# Nanobody substitutions against a Prevotella DUF3781 protein

The target was a DUF3781 domain-containing protein from Prevotella.

Target sequence: MIIEKLCYTELVYDRINRKLGLHLSPHEIESFVSEIIESTDDAHIQKRGKNYYVTNDAAHVRIRVNSFKYGVITVDII

Starting nanobody, numbered sequentially along the chain: QVQLQESGGGLVQPGGSLRLSCAASGRTVSDYNKSWFRQAPGKEREFVAVAMGGGGGTFYADSVQGRFTVSRDDAKNTVYLQMNSLKPEDTAVYYCAIARRGFFDRGADYWGQGTQVTVSS

Co-folded model of the target and the binder:
Amino acid sequence: MIIEKLCYTELVYDRINRKLGLHLSPHEIESFVSEIIESTDDAHIQKRGKNYYVTNDAAHVRIRVNSFKYGVITVDII
Amino acid sequence: QVQLQESGGGLVQPGGSLRLSCAASGRTVSDYNKSWFRQAPGKEREFVAVAMGGGGGTFYADSVQGRFTVSRDDAKNTVYLQMNSLKPEDTAVYYCAIARRGFFDRGADYWGQGTQVTVSS
């Protein structure tokens, strides 16, 4: 559902790699984001203002997605 | 303090299989994400696979998806990498790394010494 609508800018790939400390390809990053969202219980997906916050405690990450255009904004380590 | 020891590397023919093990000692690290990285000669170290703590699942690099399986046995404080359908390009030193937060190359809390995997006729 959210996964089917996700979009990515060129800059967000670099941002996500910097945040994670990795050198994943764009495809691997998209797969990672999709896996995190799929494995996150709906109760831990919260809309706050203009953004969805997908919080996955097991992976220690939170993904921010714009709720209007479904653009992936960033991945944060929590 | 935690120490990691990899084992199971070796020489194998293309198409063959190997199972790597990484045993942690010092204290229980069942809550940690446990990752495999590899480094081939002349290349940067790259992510291979992670078994997330807390029942969080697994994630694989594209180059190994479908051929490698990461698993963990928290009672033995050990993570495994089953490598099937091995190719010459899988030749590398394989490193185990664990982190309480994430599965990051630069953010790993502990690293093993590495075990050599060579895939050659």
């Amino acid at each position: 559902m959210i996964i089917e609508k996700l979009c990515y800018t060129e800059l967000v790939y670099d941002r996500i790699n910097r945040k994670l400390g990795l050198h994943l390809s764009p495809h691997e990053i998209e797969s990672f984001v999709s896996e995190i969202i799929e494995s996150t219980d709906d109760a831990h997906i919260q809309k706050r203002g203009k953004n969805y916050y997908v919080t996955n405690d097991a992976a220690h990450v939170r993904i921010r997605v714009n709720s209007f255009k479904y653009g992936v904004i960033t991945v944060d380590i929590i | 303090q935690v120490q990691l020891q990899e084992s199971g590397g070796g020489l194998v023919q293309p198409g063959g299989s190997l199972r790597l093990s990484c045993a942690a000692s010092g204290r229980t690290v069942s809550d940690y994400n446990k990752s495999w990285f590899r480094q081939a000669p002349g290349k940067e170290r790259e992510f291979v696979a992670v078994a997330m703590g807390g029942g969080g699942g697994t994630f694989y690099a594209d180059s190994v998806q479908g051929r490698f399986t990461v698993s963990r046995d928290d009672a033995k404080n050990t993570v495994y990498l089953q490598m099937n359908s091995l190719k010459p390009e899988d030749t590398a030193v394989y490193y185990c790394a664990i982190a309480r937060r994430g599965f990051f190359d630069r953010g790993a809390d502990y690293w093993g010494q590495g075990t050599q995997v060579t895939v050659s006729s």

All structures and binding outcomes described here were computed, and none was measured.

## Step 1: Met52 to Ile and Gly57 to Phe

In the binder's CDR2, Met52 rested against target Ala59, while Gly57 had no lasting contact. Changing them to Ile and Phe was expected to enhance affinity greatly, and the variant replaced the starting design as the incumbent.

Ile52 still met target Ala59. Phe57 lay across target Phe32, Glu35, Ile36 and Ala59, and binder Phe59 picked up target Glu35. Covering a largely hydrophobic patch with a ring probably helped, although the substitutions were not tested separately.

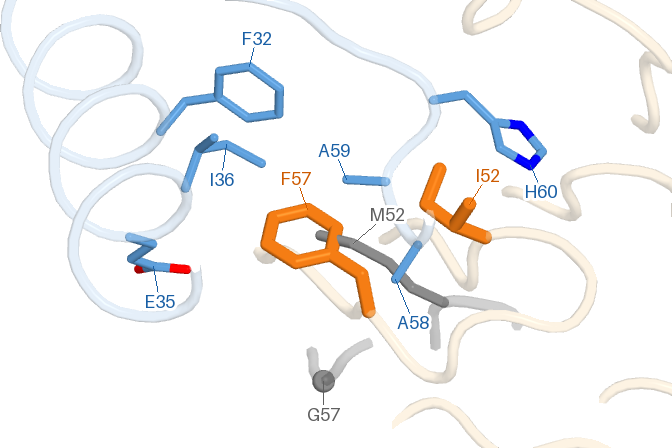
Met52 to Ile and Gly57 to Phe near target Phe32, Ile36 and Ala59, with old side chains gray, new ones orange and target residues blue. In every panel, a dashed line is a polar contact in that particular model; the text counts only contacts that most of the models share.

## Step 2: Asn33 to Arg and Asp105 to Asn

Asn33 in CDR1 grazed target His60. Asp105 in CDR3 touched target Leu22, hydrogen-bonded to His23 and shared a backbone hydrogen bond with Gly21. Together, the substitutions were predicted to be very damaging and were discarded.

The variant could not be placed reliably on the target, so it was unclear whether the bulky, positive Arg or the loss of Asp mattered more.

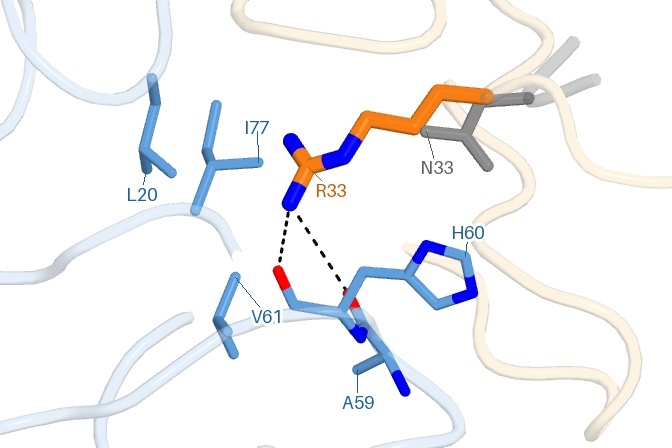
Asn33 to Arg near target Leu20, His60 and Ile77.

## Step 3: Ile52 to Val and Phe103 to Asn

Binder Ile52 contacted target Ala59, and Phe103 in CDR3 sat among target Leu20, Leu22 and Phe32. The variant was expected to be a weaker binder, and the incumbent stayed.

The nanobody shifted, bringing Val52 to target Phe32 and Asn103 to target Asp76 and Ile77, with a hydrogen bond to the latter's backbone. Framework Asp62 lost its hydrogen bonds to target His27 and Glu28. Taking a ring out of a hydrophobic cluster was a plausible cause, though the smaller Val may have contributed.

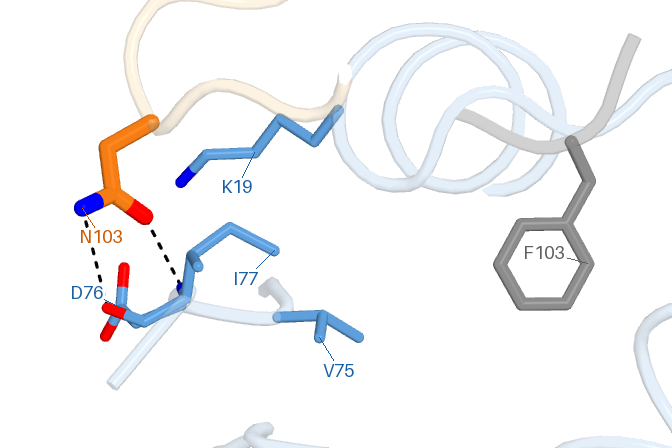
Phe103 to Asn near target Asp76 and Ile77, with the old binder overlaid on the new pose.

## Step 4: Phe59 to Trp and Arg106 to Gln

Phe59 in CDR2 lay along target helix residues Glu28, Ser31, Phe32 and Glu35, while Arg106 in CDR3 only brushed target Gly21. This pair was expected to reduce affinity sharply and was dropped.

No dependable model of the complex emerged. Trp may have been too large for the space beside the helix, but its effect could not be separated from that of Gln106.

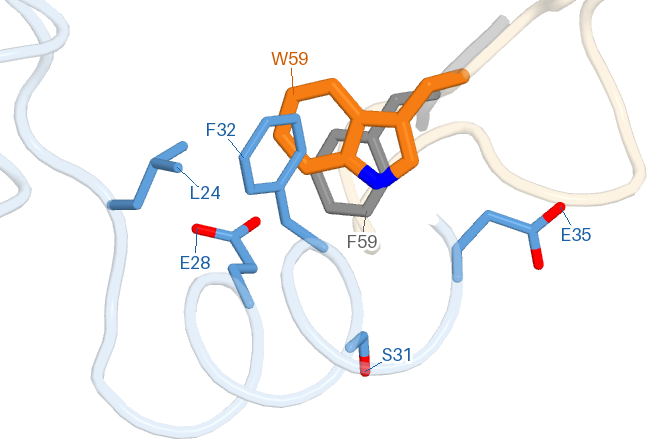
Phe59 to Trp beside target Glu28, Ser31, Phe32 and Glu35.

## Step 5: Phe57 to Ile

Binder Phe57 covered target Phe32, Glu35, Ile36 and Ala59. Ile in its place was predicted to be harmful, so Phe was retained.

Ile57 reached only target Ser39, and binder Phe59 lost touch with target Glu35. Hydrophobicity alone seemed insufficient, since the branched chain did not span the patch as the flat ring had.

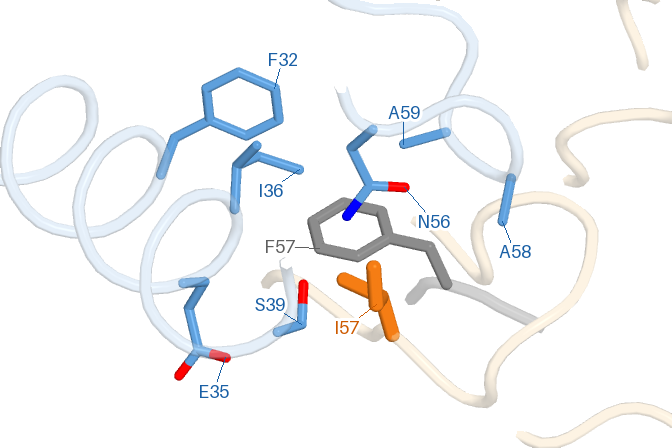
Phe57 to Ile near target Phe32, Ile36, Ser39 and Ala59.

## Step 6: Thr58 to Asp

Thr58 in CDR2 made only glancing contact with target Glu35. Asp was predicted to be harmless but no improvement, leaving the incumbent unchanged.

Asp58 had no stable partner, which suggested that this side chain lay outside the interface. Contacts from binder Phe57 to target Ala59 and from binder Phe59 to target Glu35 disappeared without evident cost.

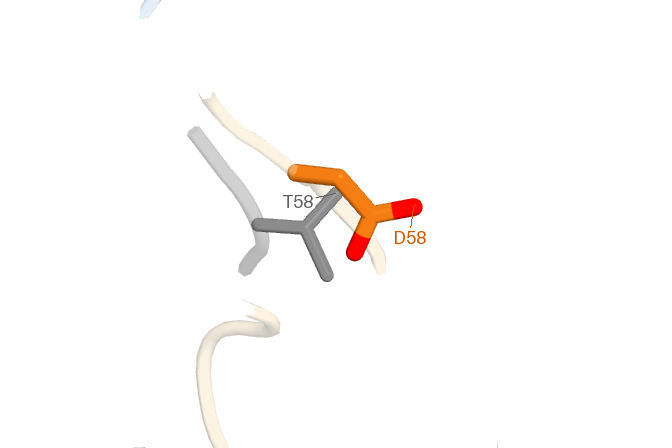
Thr58 to Asp, with no target residue near enough to draw.

## Step 7: Gly102 to Trp

Gly102 in CDR3 scarcely reached target Leu20 and Ile77. With Trp there, the nanobody was expected to be a stronger binder, and it became the incumbent.

Trp102 nestled among target Leu20, Leu22, Phe32, Val61 and Ile77 and hydrogen-bonded to the backbone of Ala59, while binder Phe103 gave up target Phe32. The indole probably filled hydrophobic space that Gly had left empty, with its NH available as a hydrogen bond donor.

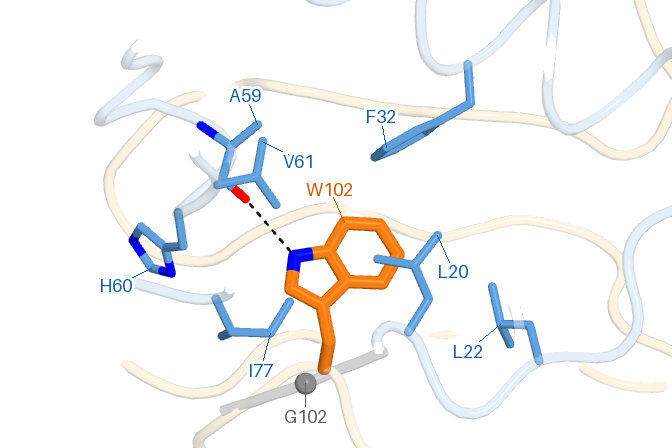
Gly102 to Trp among target Leu20, Leu22, Phe32, Val61 and Ile77.

## Step 8: Gly53 to Gln

Gly53 in CDR2 hydrogen-bonded through its backbone to target His60. The substitution was predicted to be highly harmful and was not kept.

Gln53 also hydrogen-bonded to that histidine, but binder Trp102 lost target Val61. These modest changes hardly explained so large an effect. The loop may have needed glycine's small size or backbone freedom.

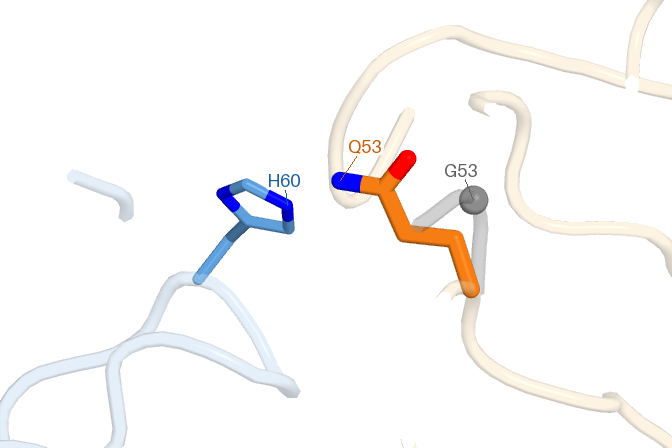
Gly53 to Gln beside target His60.

## Step 9: Phe57 to Tyr and Thr58 to Tyr

In the incumbent, Phe57 contacted target Phe32, Ile36 and Ala59, and Thr58 skimmed target Glu35. Two tyrosines here were expected to reduce affinity greatly, and neither was carried forward.

Tyr57 lay against target Ser39 and Ala58 instead, Tyr58 remained marginal, and binder Ile52 lost a contact with target His60. The hydroxyl at 57 may have been hard to bury in the hydrophobic patch, though Tyr58 could have shared the blame.

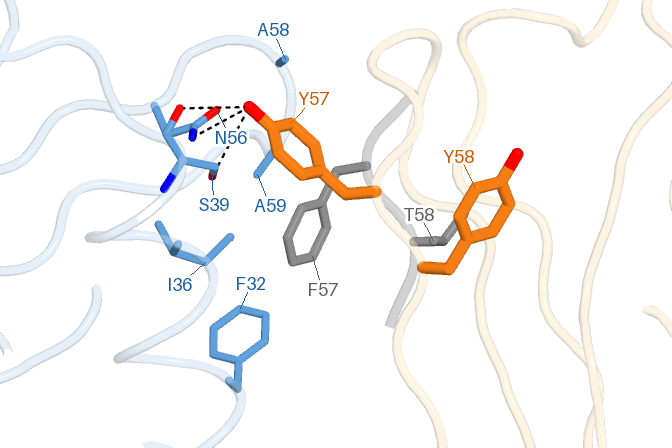
Phe57 to Tyr and Thr58 to Tyr near target Phe32, Ile36, Ser39 and Ala58.

## Step 10: Asp31 to Thr

Asp31 in CDR1 had no persistent contact with the target. The Thr variant was expected to be a weaker binder and was set aside.

Thr31 found no partner either, so the contacts did not explain the result.

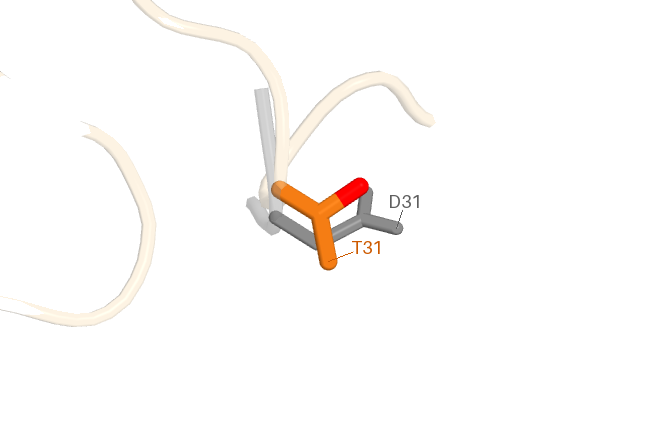
Asp31 to Thr, with no target residue within drawing range.

## Step 11: Phe59 to Tyr

Binder Phe59 leaned on target Ser31, Phe32 and Glu35. Adding a hydroxyl to its ring was predicted to be severely damaging, and the incumbent stood.

The variant had no well-defined position on the target. Such a response to one added oxygen suggested a snug site with little tolerance for extra length or polarity.

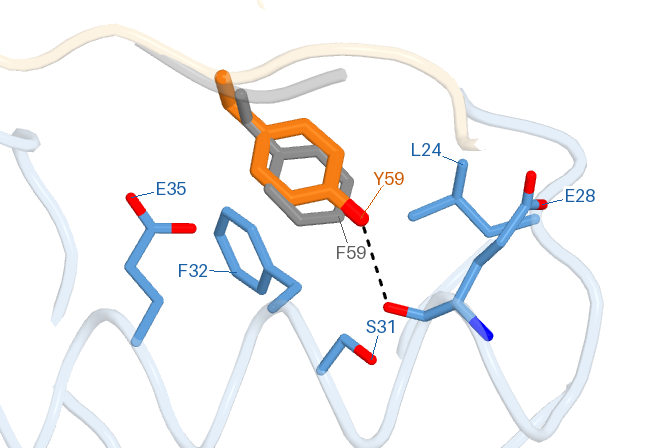
Phe59 to Tyr beside target Leu24, Ser31, Phe32 and Glu35.

## Step 12: Asn33 to Tyr

Binder Asn33 lightly touched target His60. Tyr was predicted to be tolerated, with no clear gain, and was not adopted.

Tyr33 lay against target His60 and hydrogen-bonded to it. Binder Phe104 gained contact with target Lys19 and a backbone hydrogen bond with Leu20. However, binder Arg101 lost target Ile77 and binder Trp102 lost target Leu22, so gains and losses may have cancelled.

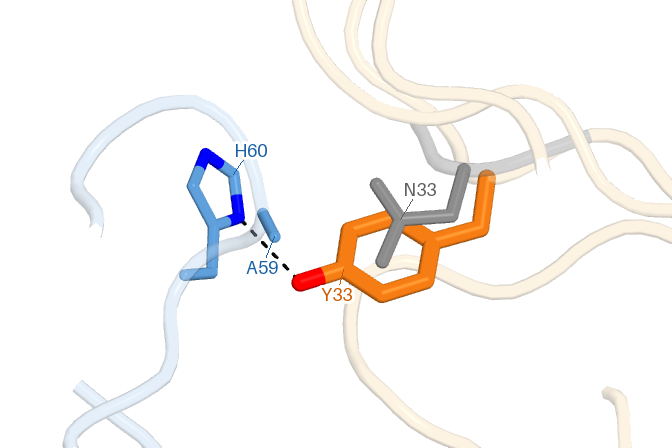
Asn33 to Tyr near target Ala59 and His60.

## Step 13: Phe59 to Ile

The ring of binder Phe59 spanned target Ser31, Phe32 and Glu35. Exchanging it for Ile was expected to give a much weaker binder, so Phe remained.

Ile59 held only target Phe32. Binder Asp62 gained a hydrogen bond to target Ser25 and contact with His27, while binder Phe37 and Ile52 lost target Leu22 and His60, respectively. The shorter, branched chain apparently covered too little of the helix.

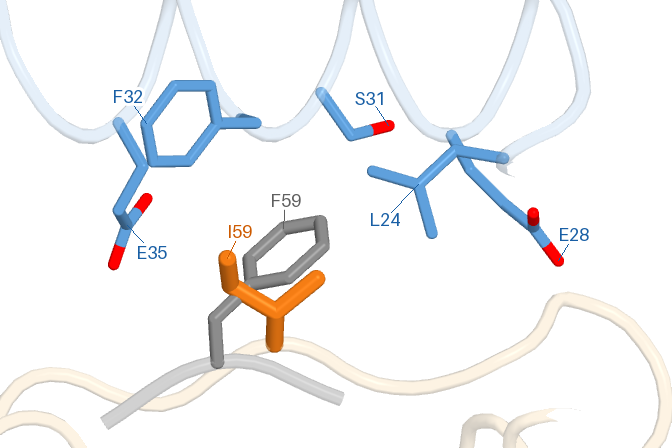
Phe59 to Ile beside target Ser31, Phe32 and Glu35.

## Step 14: Asn33 to Met

Binder Asn33 still had only a faint contact with target His60. Met was predicted to be advantageous, and this variant took over as the incumbent.

Met33 settled against target His60, which binder Ile52 no longer touched. Binder Phe59 and Asp62 gained contacts with target Glu28 and His27, respectively. A flexible, uncharged chain may have fitted against the histidine without the CDR3 rearrangement seen with Tyr.

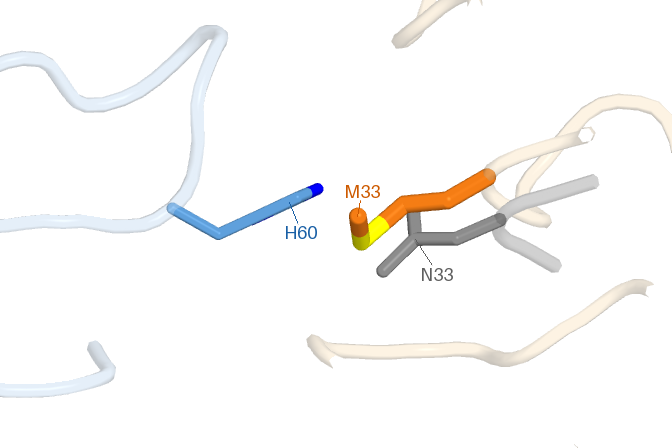
Asn33 to Met beside target His60.

## Step 15: Phe59 to Ile, with Met33 present

Binder Phe59 now touched target Leu24, Glu28, Ser31, Phe32 and Glu35. In this background, Ile was again expected to reduce affinity steeply and was rejected.

Ile59 kept only target Phe32. A hydrogen bond from binder Asp62 to target Ser25 and new contacts from binder Phe104 to target Arg18 and Lys19 apparently could not make up for the ring.

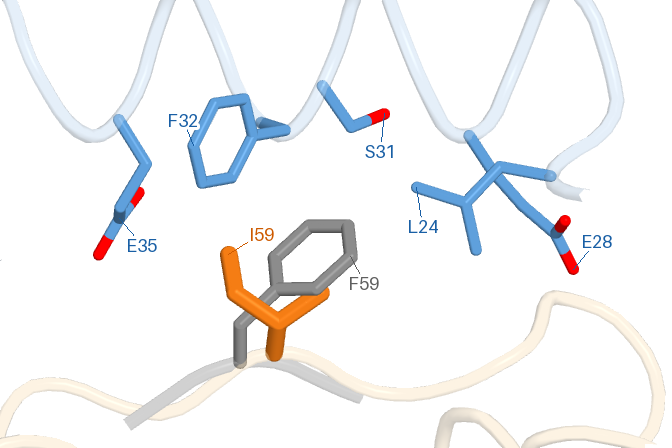
Phe59 to Ile near target Leu24, Glu28 and Phe32.

## Step 16: Phe59 to Arg

Arg replaced binder Phe59, whose five target partners included the acidic Glu28 and Glu35. The substitution was predicted to be very harmful, and the incumbent was retained.

Modelling gave no trustworthy bound arrangement. Any attraction to the glutamates presumably failed to replace the fit of a nonpolar ring against target Leu24 and Phe32.

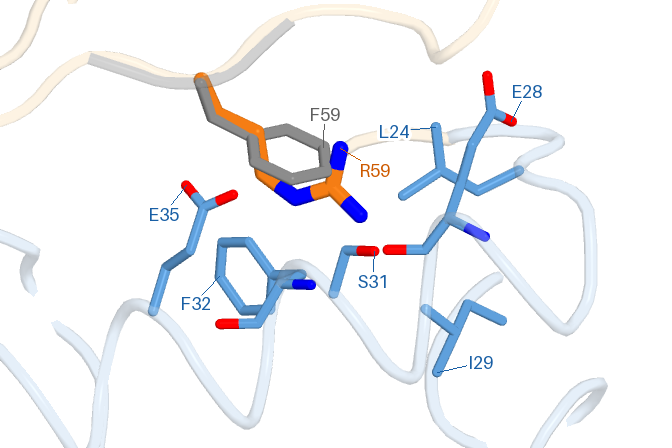
Phe59 to Arg near target Glu28, Phe32 and Glu35, with the variant overlaid on the earlier pose.

## Step 17: Thr58 to Met and Phe59 to His

Binder Thr58 just reached target Glu35, and Phe59 held the same five partners. The double substitution was predicted to be strongly damaging and was not taken up.

The binding geometry was too uncertain to assign contacts. A poor fit for the smaller, more polar His would agree with the other results at 59, although Met58 was never tested alone.

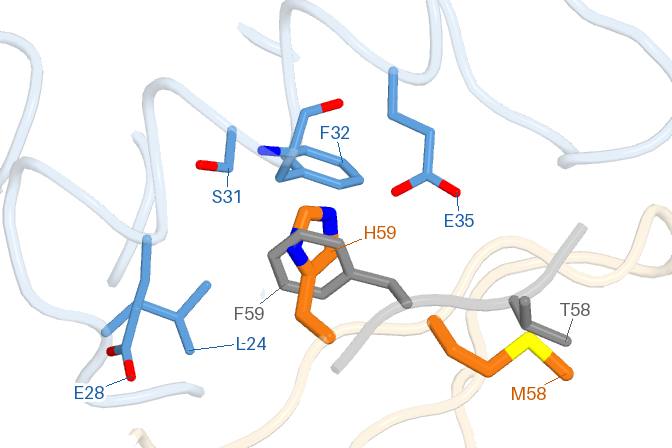
Thr58 to Met and Phe59 to His near target Glu28, Ser31, Phe32 and Glu35.

## Asn33 to Met, Met52 to Ile, Gly57 to Phe and Gly102 to Trp combined

The best design was the incumbent from step 14, which carried these four substitutions. It was expected to be a much stronger binder than the starting nanobody, and its interface was modelled with confidence.

Final sequence: QVQLQESGGGLVQPGGSLRLSCAASGRTVSDYMKSWFRQAPGKEREFVAVAIGGGGFTFYADSVQGRFTVSRDDAKNTVYLQMNSLKPEDTAVYYCAIARRWFFDRGADYWGQGTQVTVSS

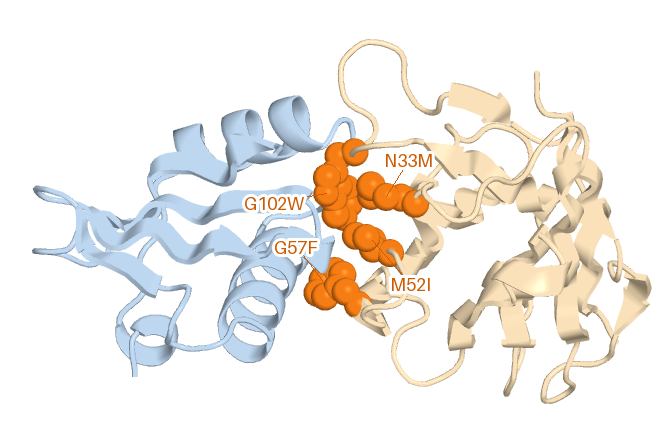
The whole final complex, with the target pale blue, the binder pale orange and side chains that differ from the start as orange spheres.

The predictions favored an interface built on aromatic binder residues: Phe57 over target Phe32, Ile36 and Ala59; Phe59 along the target helix from Glu28 to Glu35; and Trp102 among target Leu20, Leu22, Phe32, Val61 and Ile77. They also favored flexible, uncharged Met33 against target His60, and Gly at binder position 53. Around this core, binder Ile52 met target Ala59, framework Phe37 and Phe47 met target Leu22, and framework Asp62 hydrogen-bonded to target His27. In CDR3, Phe103 shared a backbone hydrogen bond with target Leu20, while Arg101 and Phe104 touched target Ile77.

The predictions argued most consistently against replacing binder Phe59, since every variant lacking it fared far worse. They also disfavored Ile57, Gln53 and Thr31 in the binder, along with the pairs Arg33 with Asn105, Val52 with Asn103, and Tyr57 with Tyr58. Overall, they favored closely fitting, largely nonpolar side chains on the target's hydrophobic patches, where even a similar residue could be a poor substitute.